Mutations in a minibinder against a Ruegeria DUF1223 domain-containing protein

Target, the DUF1223 domain-containing protein from Ruegeria: MVRIAPAAVFASLLCATTVAAESDPVVVELFTSQGCSACPPADRLMHDLAQREDVIGLALHVDYWDYIGWKDEFADPSHTERQRDYARQAGRSMIFTPQMVVNGQQDVVGAHVYELNQLIDAHLTAAAEAEVVATRTGSEVLVDVTPVELPEGEAYDVRVVQYTPMRHASIRRGELAGYEMEYANVVESWHIAGQWDGAASQQFSVKLTADLPAVALIQRVGHGPIVAAARVK

Starting minibinder: MSAVERRREEIRREILEIAAEVLALALPADREVLRKYAEAFLDRLEEADEATVEAPLRDFKELRAQYEEERRKRQ

Here is the predicted structure of the unmutated complex.
């Protein structure tokens, strides 16, 4: 009496557990000002963006509204220069507020929520070009960058940005006189960690000057695409 | 037509006139952004109430002034 046990061949090999790639957060930079009367709807939208784990929202206060009799204490000329560099990359001479720039690539005029969300979704589903991990010990940040699929012959700036999650302003003069405003993720400082050639994994380090949250940005030289970003852990 | 609706219509017309003037003098690369901003100010105007109806025109005039100043610096 021969018992043939059926060998259960469970060669169901194609349970495609897609490894859900942890996508890097999409960086949204808002150029804004306390002197800009059109800006409050975009400033409010930044509060919503700041709550998303899949978005790094950063508010960059520009200095070219100060002439209306109210100096924006959060403004930095380097933010205006950064906005101008983005305009030049797009072949434009015009800068203005409010403007949102997505991963250094596309811009949204004003607070157009549907257009912005479509761009964010497109960037979240795009194939990763690089990966970054940033870790902090005291005032030192280590930034580990890894290529995934990058064009040959490009260079990338490695920067760490510090921001204040919530700032308040009592606006006493200018177009928004009498307003109490809250601003999410106000950029305070930029720290250059180095340049990366995209060829192999590399570690950079930079010393921070404040006890503030930070993000690492990997951006093609000349204010091109941001190819990777991470919160500093 | 209420007073605010009459004022809204006046402002809408003035924004459109300013936009046409600015676009005629704009660099080709700036025109799409200028159109988008004109549309955004018109959208704000349509949603404005009596307290806010003046702001879109004031802000659009400021945008024009900044653009004209930038143009002068490049001539």
């Amino acid at each position: 009496m021969v018992r043939i046990a059926p060998a259960a061949v469970f060669a169901s090999l194609l349970c495609a557990t897609t490894v859900a790639a942890e996508s890097d957060p999409v960086v949204v930079e808002l150029f804004t000002s306390q002197g800009c009367s059109a800006c409050p709807p975009a400033d409010r939208l930044m509060h919503d963006l700041a709550q998303r784990e899949d978005v790094i929202g950063l508010a960059l206060h520009v200095d070219y509204w100060d002439y209306i009799g109210w100096k924006d204490e959060f403004a930095d000329p380097s933010h205006t220069e950064r906005q101008r560099d983005y305009a030049r990359q797009a072949g434009r001479s015009m800068i203005f507020t409010p403007q949102m720039v997505v991963n250094g690539q596309q811009d949204v005029v004003g607070a157009h929520v549907y257009e912005l969300n479509q761009l964010i979704d497109a960037h979240l589903t795009a194939a990763a070009e690089a990966e970054v991990v940033a870790t902090r010990t005291g005032s030192e940040v280590l930034v580990d960058v890894t290529p995934v699929e990058l064009p040959e012959g490009e260079a990338y700036d490695v920067r760490v940005v510090q921001y204040t999650p919530m700032r308040h302003a009592s606006i006493r003069r200018g177009e928004l006189a009498g307003y109490e405003m809250e601003y999410a993720n106000v950029v305070e400082s930029w720290h250059i960690a180095g340049q990366w050639d995209g060829a192999a994994s590399q570690q950079f380090s930079v010393k921070l000057t404040a006890d503030l949250p930070a993000v690492a940005l990997i951006q093609r030289v000349g204010h091109g695409p941001i190819v990777a970003a991470a919160r500093v852990k | 037509m209420s007073a605010v609706e009459r004022r809204r219509e006046e402002i809408r017309r003035e924004i459109l006139e300013i936009a046409a003037e600015v676009l005629a003098l704009a660099l080709p690369a700036d025109r799409e952004v200028l159109r988008k901003y004109a549309e955004a100010f018109l959208d704000r105007l349509e949603e404005a109430d009596e307290a806010t109806v003046e702001a879109p025109l004031r802000d659009f005039k400021e945008l024009r002034a900044q653009y004209e100043e930038e143009r002068r610096k490049r001539q």

All structures and binding effects described here were predicted by computation, not measured.

1. L34K, in the binder's second helix, gave a predicted loss, so the starting design remained the parent sequence, the best design so far. Neither version could be placed reliably on the target, which left no contacts to explain the difference.

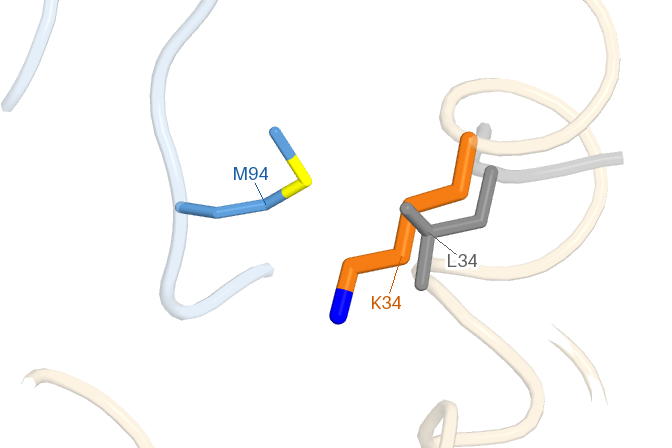
Binder mutation L34K near target Met94, with the old side chain in gray, the new one in orange and the target in blue. The close-ups each come from a single predicted structure, whose polar contacts are dashed; the text counts only contacts that most of the models share.

2. Y67Q, in helix 3, produced a large predicted gain and was carried forward. The binder now had a credible pose, in which its Gln67 hydrogen-bonded to the backbone of target Ile95 and rested against Phe96. A slim, flexible amide probably suited this stretch of backbone better than a bulky ring.

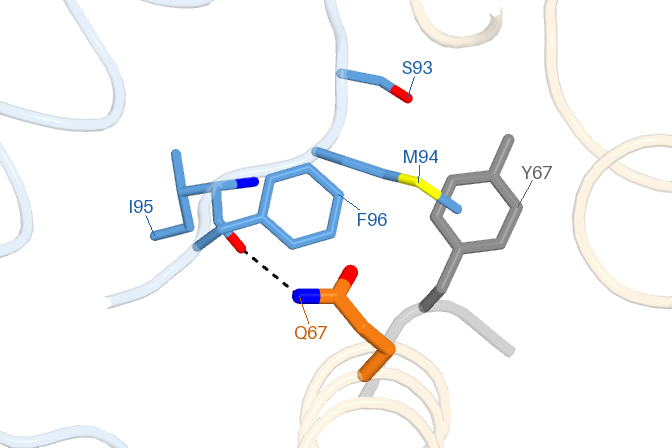
Y67Q beside target Ser93, Met94, Ile95 and Phe96.

3. E62H, in helix 3, was computed to be unfavorable and was dropped. Glutamate and histidine both hydrogen-bonded to target Ser37 and lay against Trp65 and Glu175. The mutation even removed a negative charge from beside Glu175, so the contacts did not explain the loss.

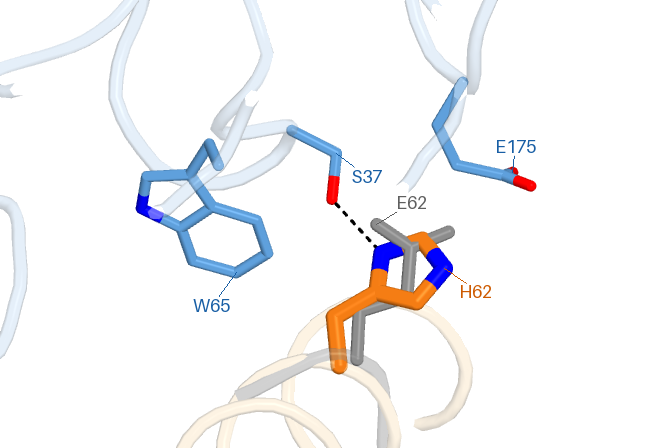
E62H with target Ser37, Trp65 and Glu175.

4. With Y37Q/R44A/E62H/Q66M, predicted affinity was higher, and this variant became the parent sequence. In helix 2, binder Tyr37 had contacted target Phe96, Pro98 and Val109 and hydrogen-bonded to the Pro98 backbone, whereas Gln37 only grazed Met94, Phe96 and Val109. Binder Ala44 settled against target Ala38, which arginine had hardly reached. In helix 3, His62 kept target Trp65 but exchanged Ser37 and Glu175 for contact with Tyr67 and a hydrogen bond to the Tyr64 backbone. Binder Met66 lay against target Tyr64 and Ile95, where glutamine had met Tyr64 and Trp65.

The whole pose shifted too. Binder Phe41 reached target Trp65 and binder Arg58 hydrogen-bonded to target Tyr67, while binder Asp30 let go of target Arg92 and Met94, and binder Ala40 left target His112. No single mutation could take the credit, although the set included E62H, which had been unfavorable alone.

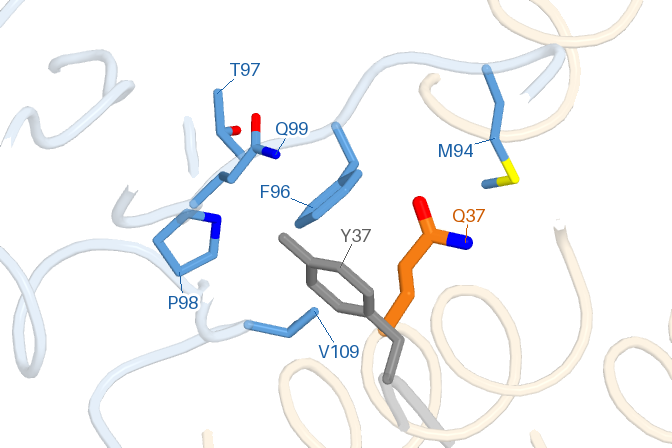
Y37Q, one of this variant's mutations, with target Met94, Phe96, Pro98 and Val109.

5. R74Q, near the end of helix 3, left predicted affinity about the same and was not kept. The arginine had hydrogen-bonded to the backbone of target Arg92 and leaned on Ser93, while glutamine only brushed Ser93. These peripheral contacts apparently contributed little.

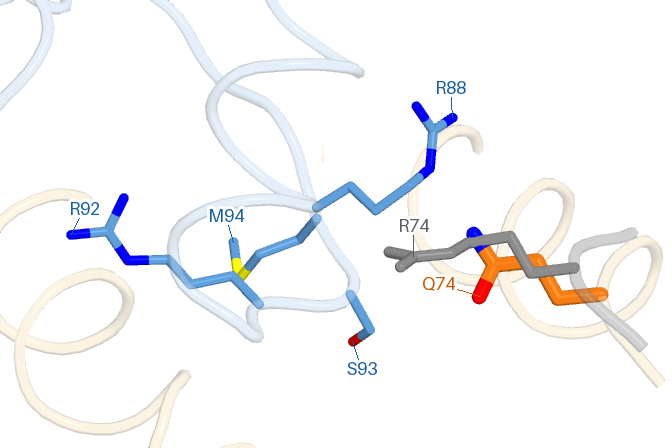
R74Q near target Arg88, Arg92, Ser93 and Met94.

6. V33G, in helix 2, was computed to be favorable and joined the parent sequence. Valine had sat against target Arg92, Met94 and Phe96, whereas glycine only skimmed Phe96 and Val109. In exchange, binder Ala29 and Asp30 both reached target Arg92, and Asp30 also met Ser93, though binder Leu63 lost target Phe96. Glycine usually costs helix stability, but removing the branched side chain may have let the preceding turn approach the target loop.

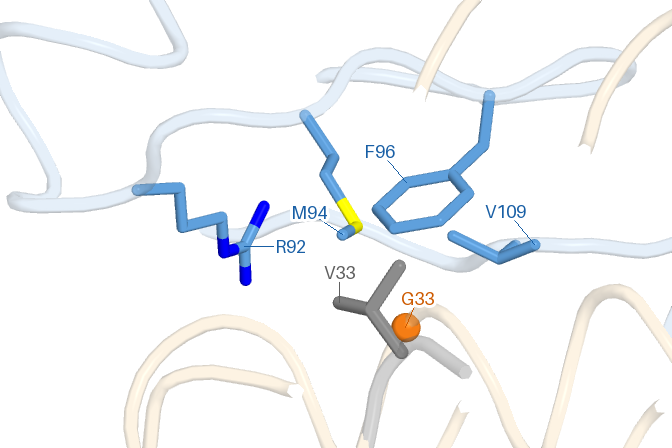
V33G with target Arg92, Met94, Phe96 and Val109.

7. R58Y, in helix 3, lowered predicted affinity and was discarded. The arginine had formed hydrogen bonds with target Tyr67 and a salt bridge with Glu175. Tyrosine rested against target Tyr67, Ile68 and Glu175 without those polar links.

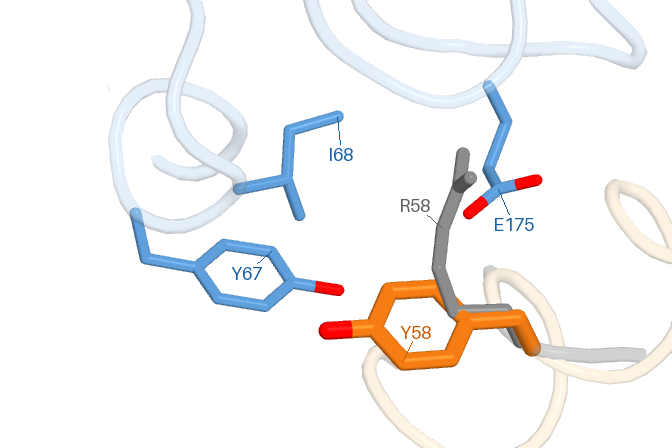
R58Y beside target Tyr67, Ile68 and Glu175.

8. R58E was computed to be roughly neutral, so arginine stayed. Glutamate made only faint contact with target Tyr67, and binder Leu63 lost target Trp65. Since this variant also gave up the salt bridge and hydrogen bonds, their absence alone could not explain the tyrosine result. A poor fit of the rigid ring seemed more likely.

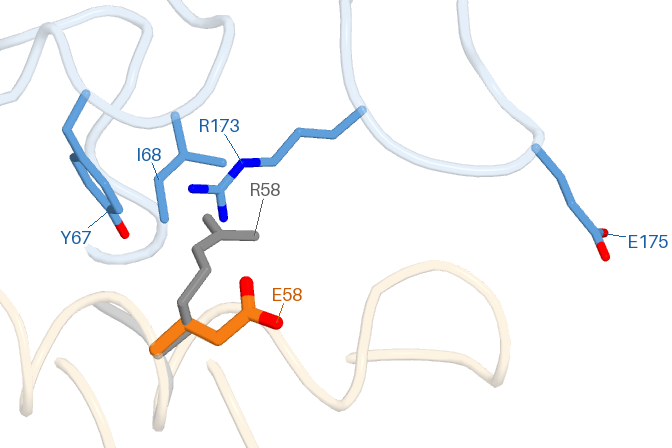
R58E with target Tyr67, Ile68, Arg173 and Glu175.

9. D30W, early in helix 2, caused a large predicted loss and was rejected. The aspartate had nestled against target Arg92, Ser93 and Met94, hydrogen-bonding to the Ser93 side chain and the backbones of Ser93 and Met94. With tryptophan, no dependable pose emerged. A small carboxylate is well suited to accepting hydrogen bonds from a loop, and the indole probably both removed these and crowded the site.

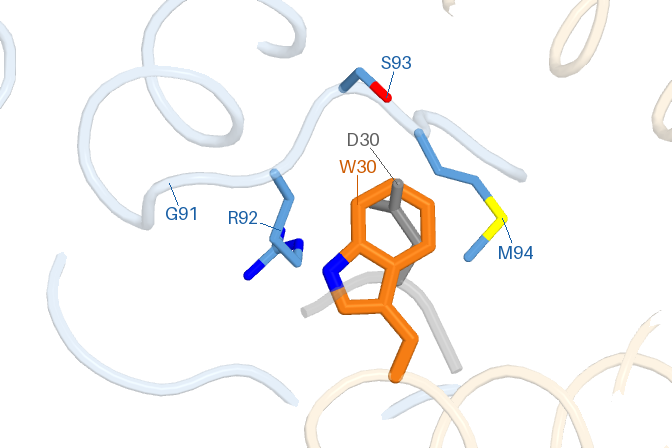
D30W at target Gly91, Arg92, Ser93 and Met94.

10. R74F made no appreciable difference to predicted affinity and was set aside. In this parent sequence, Arg74 only grazed target Ser93. Phenylalanine contacted target Arg88, Arg92 and Ser93, but binder Lys73 came close to the similarly charged target Arg84, possibly offsetting any benefit.

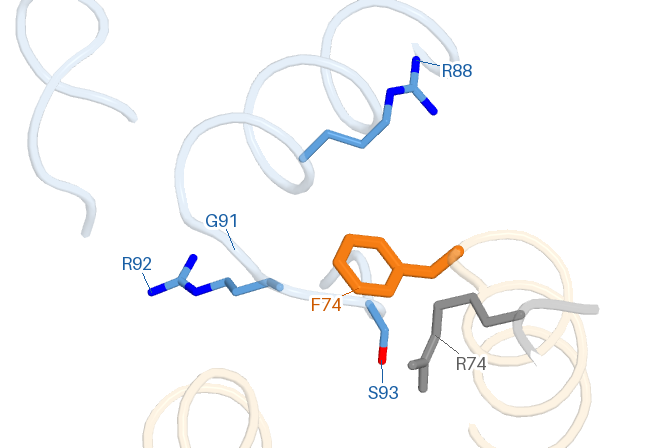
R74F with target Arg88, Gly91, Arg92 and Ser93, the old binder superimposed on the new pose.

11. R74G was also computed to be about neutral, and the parent sequence stood. Glycine lost even the light contact with target Ser93. Together with the glutamine and phenylalanine variants, this suggested that the side chain here mattered little.

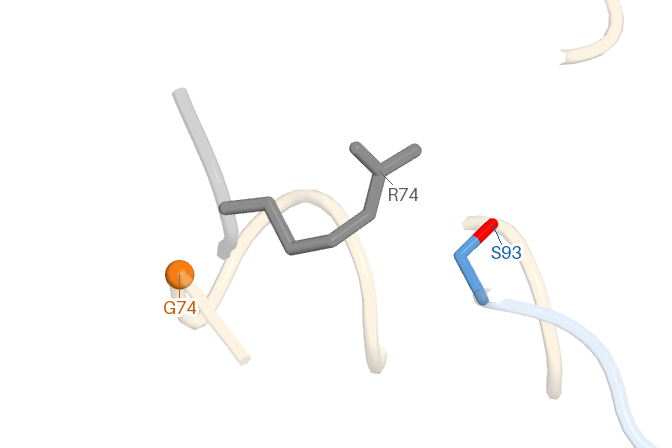
R74G near target Ser93.

12. With L27T, in the loop before helix 2, predicted affinity was essentially unchanged, and leucine was retained. Leucine had only brushed target Ser93, and threonine found no lasting partner. Binder Asp30 also lost its packing against Ser93, at no evident cost.

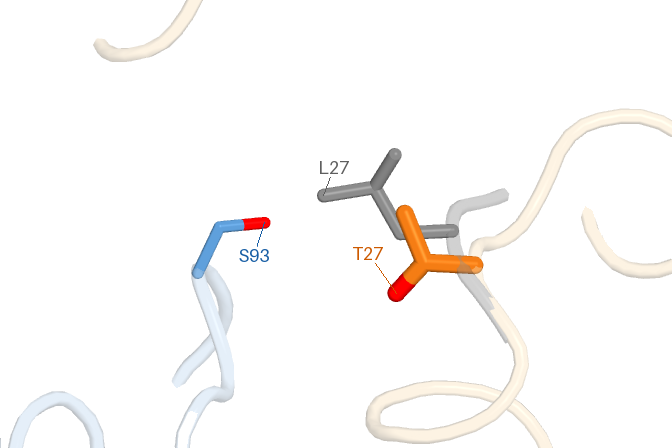
L27T near target Ser93.

13. E69R, in helix 3, brought neither a predicted gain nor a loss and was not adopted. Neither side chain contacted the target consistently, which was probably why a charge reversal was tolerated.

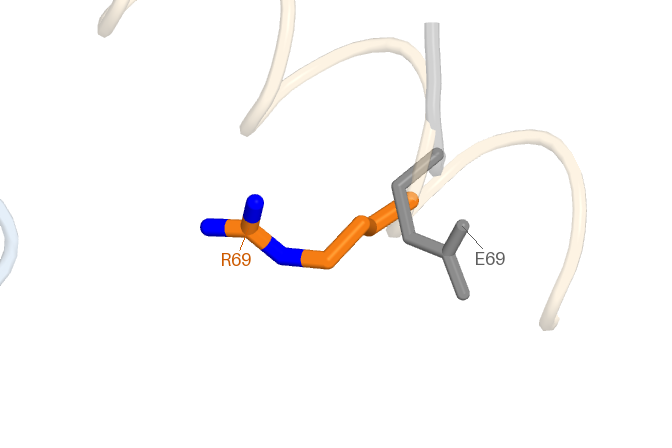
E69R, with no target residue near enough to be drawn.

14. Predicted affinity was much lower for D30F/K36Y/A44T/Q67V, and the parent sequence was kept. The variant had no reliable placement on the target. It replaced binder Asp30, which had bonded to target Ser93 and Met94; binder Lys36, which had contacted target Val109 and formed a salt bridge with Glu115; and binder Gln67, which had touched target Met94 and bonded to the Ile95 backbone. Binder Ala44 had only skimmed target Ser37 and Ala38. An aromatic residue at position 30 was a plausible culprit given D30W, but the effects could not be separated.

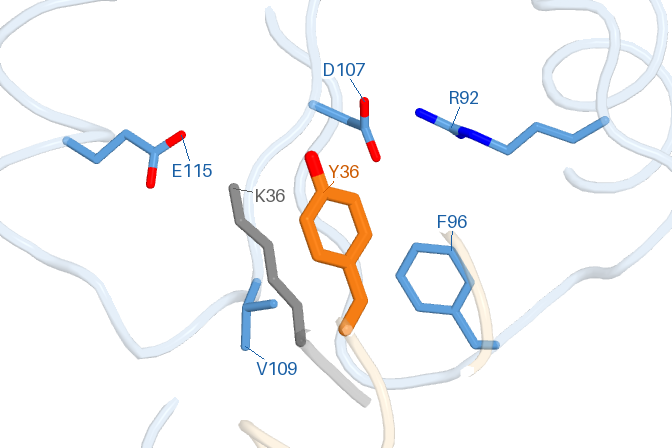
K36Y, one of this variant's mutations, with target Arg92, Phe96, Asp107, Val109 and Glu115.

15. E70D, in helix 3, left predicted affinity level and was not carried forward. Both acids formed a salt bridge with target Arg84, so the shorter side chain apparently served equally well.

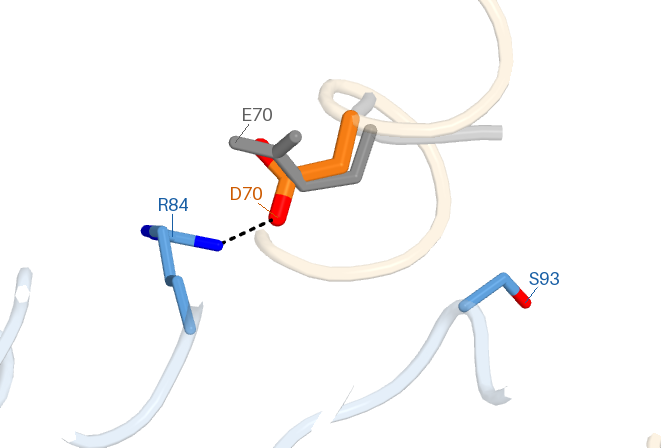
E70D with target Arg84 and Ser93.

16. M66R, in helix 3, gave a predicted gain and was kept. Methionine had lain against target Tyr64 and Ile95. Arginine preserved the Tyr64 contact and hydrogen-bonded to the Ile95 backbone, while binder Gln67 lost its own bond there. Target Met94 gained binder Glu70 and lost binder Leu34, and binder Leu63 left target Trp65. Arginine may have suited the site because it offers both a long stem for packing and a tip that donates hydrogen bonds.

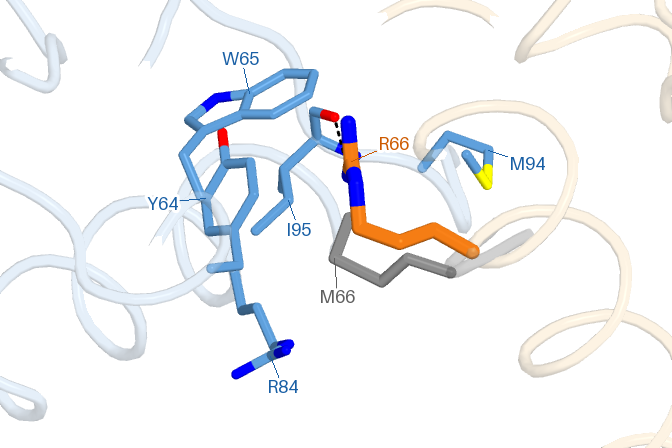
M66R among target Tyr64, Trp65, Arg84, Met94 and Ile95.

This last variant was the best overall, with a confidently modelled interface and a large predicted gain over the start. It carried V33G/Y37Q/R44A/E62H/Q66R/Y67Q.

Final minibinder: MSAVERRREEIRREILEIAAEVLALALPADREGLRKQAEAFLDALEEADEATVEAPLRDFKHLRARQEEERRKRQ

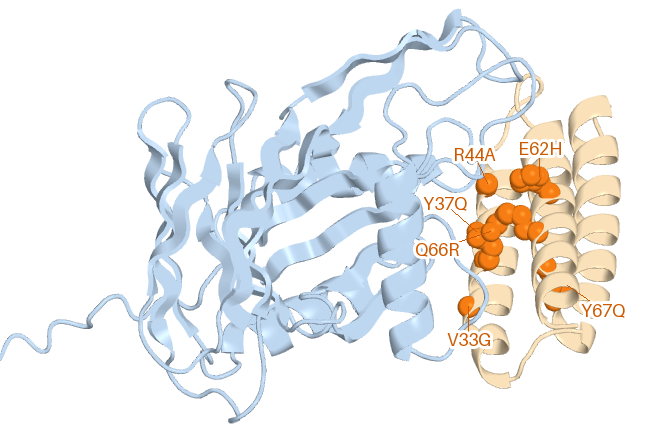
The final complex, with the target in pale blue, the binder in pale orange and side chains that differ from the start as orange spheres.

The predictions favored a binder that offered hydrogen-bonding partners to the target loop from Arg92 to Thr97. In the final model, the binder's small, acidic Asp30 engaged target Ser93 and Met94, its Gln37 reached the Thr97 backbone, and its long donor Arg66 reached the Ile95 backbone. Nearby, glycine was preferred to valine at binder position 33, and glutamine to tyrosine at 67. Binder Leu34 covered target Phe96, and binder Lys36 paired with target Glu115.

A second patch centered on target Trp65 and Tyr67. The binder met it with the rings of Phe41 and His62 and with Asp59, which hydrogen-bonded to target Ser37 and Tyr67. Phe41 and Asp59 were never varied, and His62 was favored only in combination with other mutations.

The predictions argued most strongly against a bulky aromatic at binder position 30, and also against tyrosine at 58 and, without a reliable pose to go on, lysine at 34. The substitutions tried at 27, 69, 70 and 74 changed little. Overall, they favored polar side chains matched to the target's loop backbone over added bulk.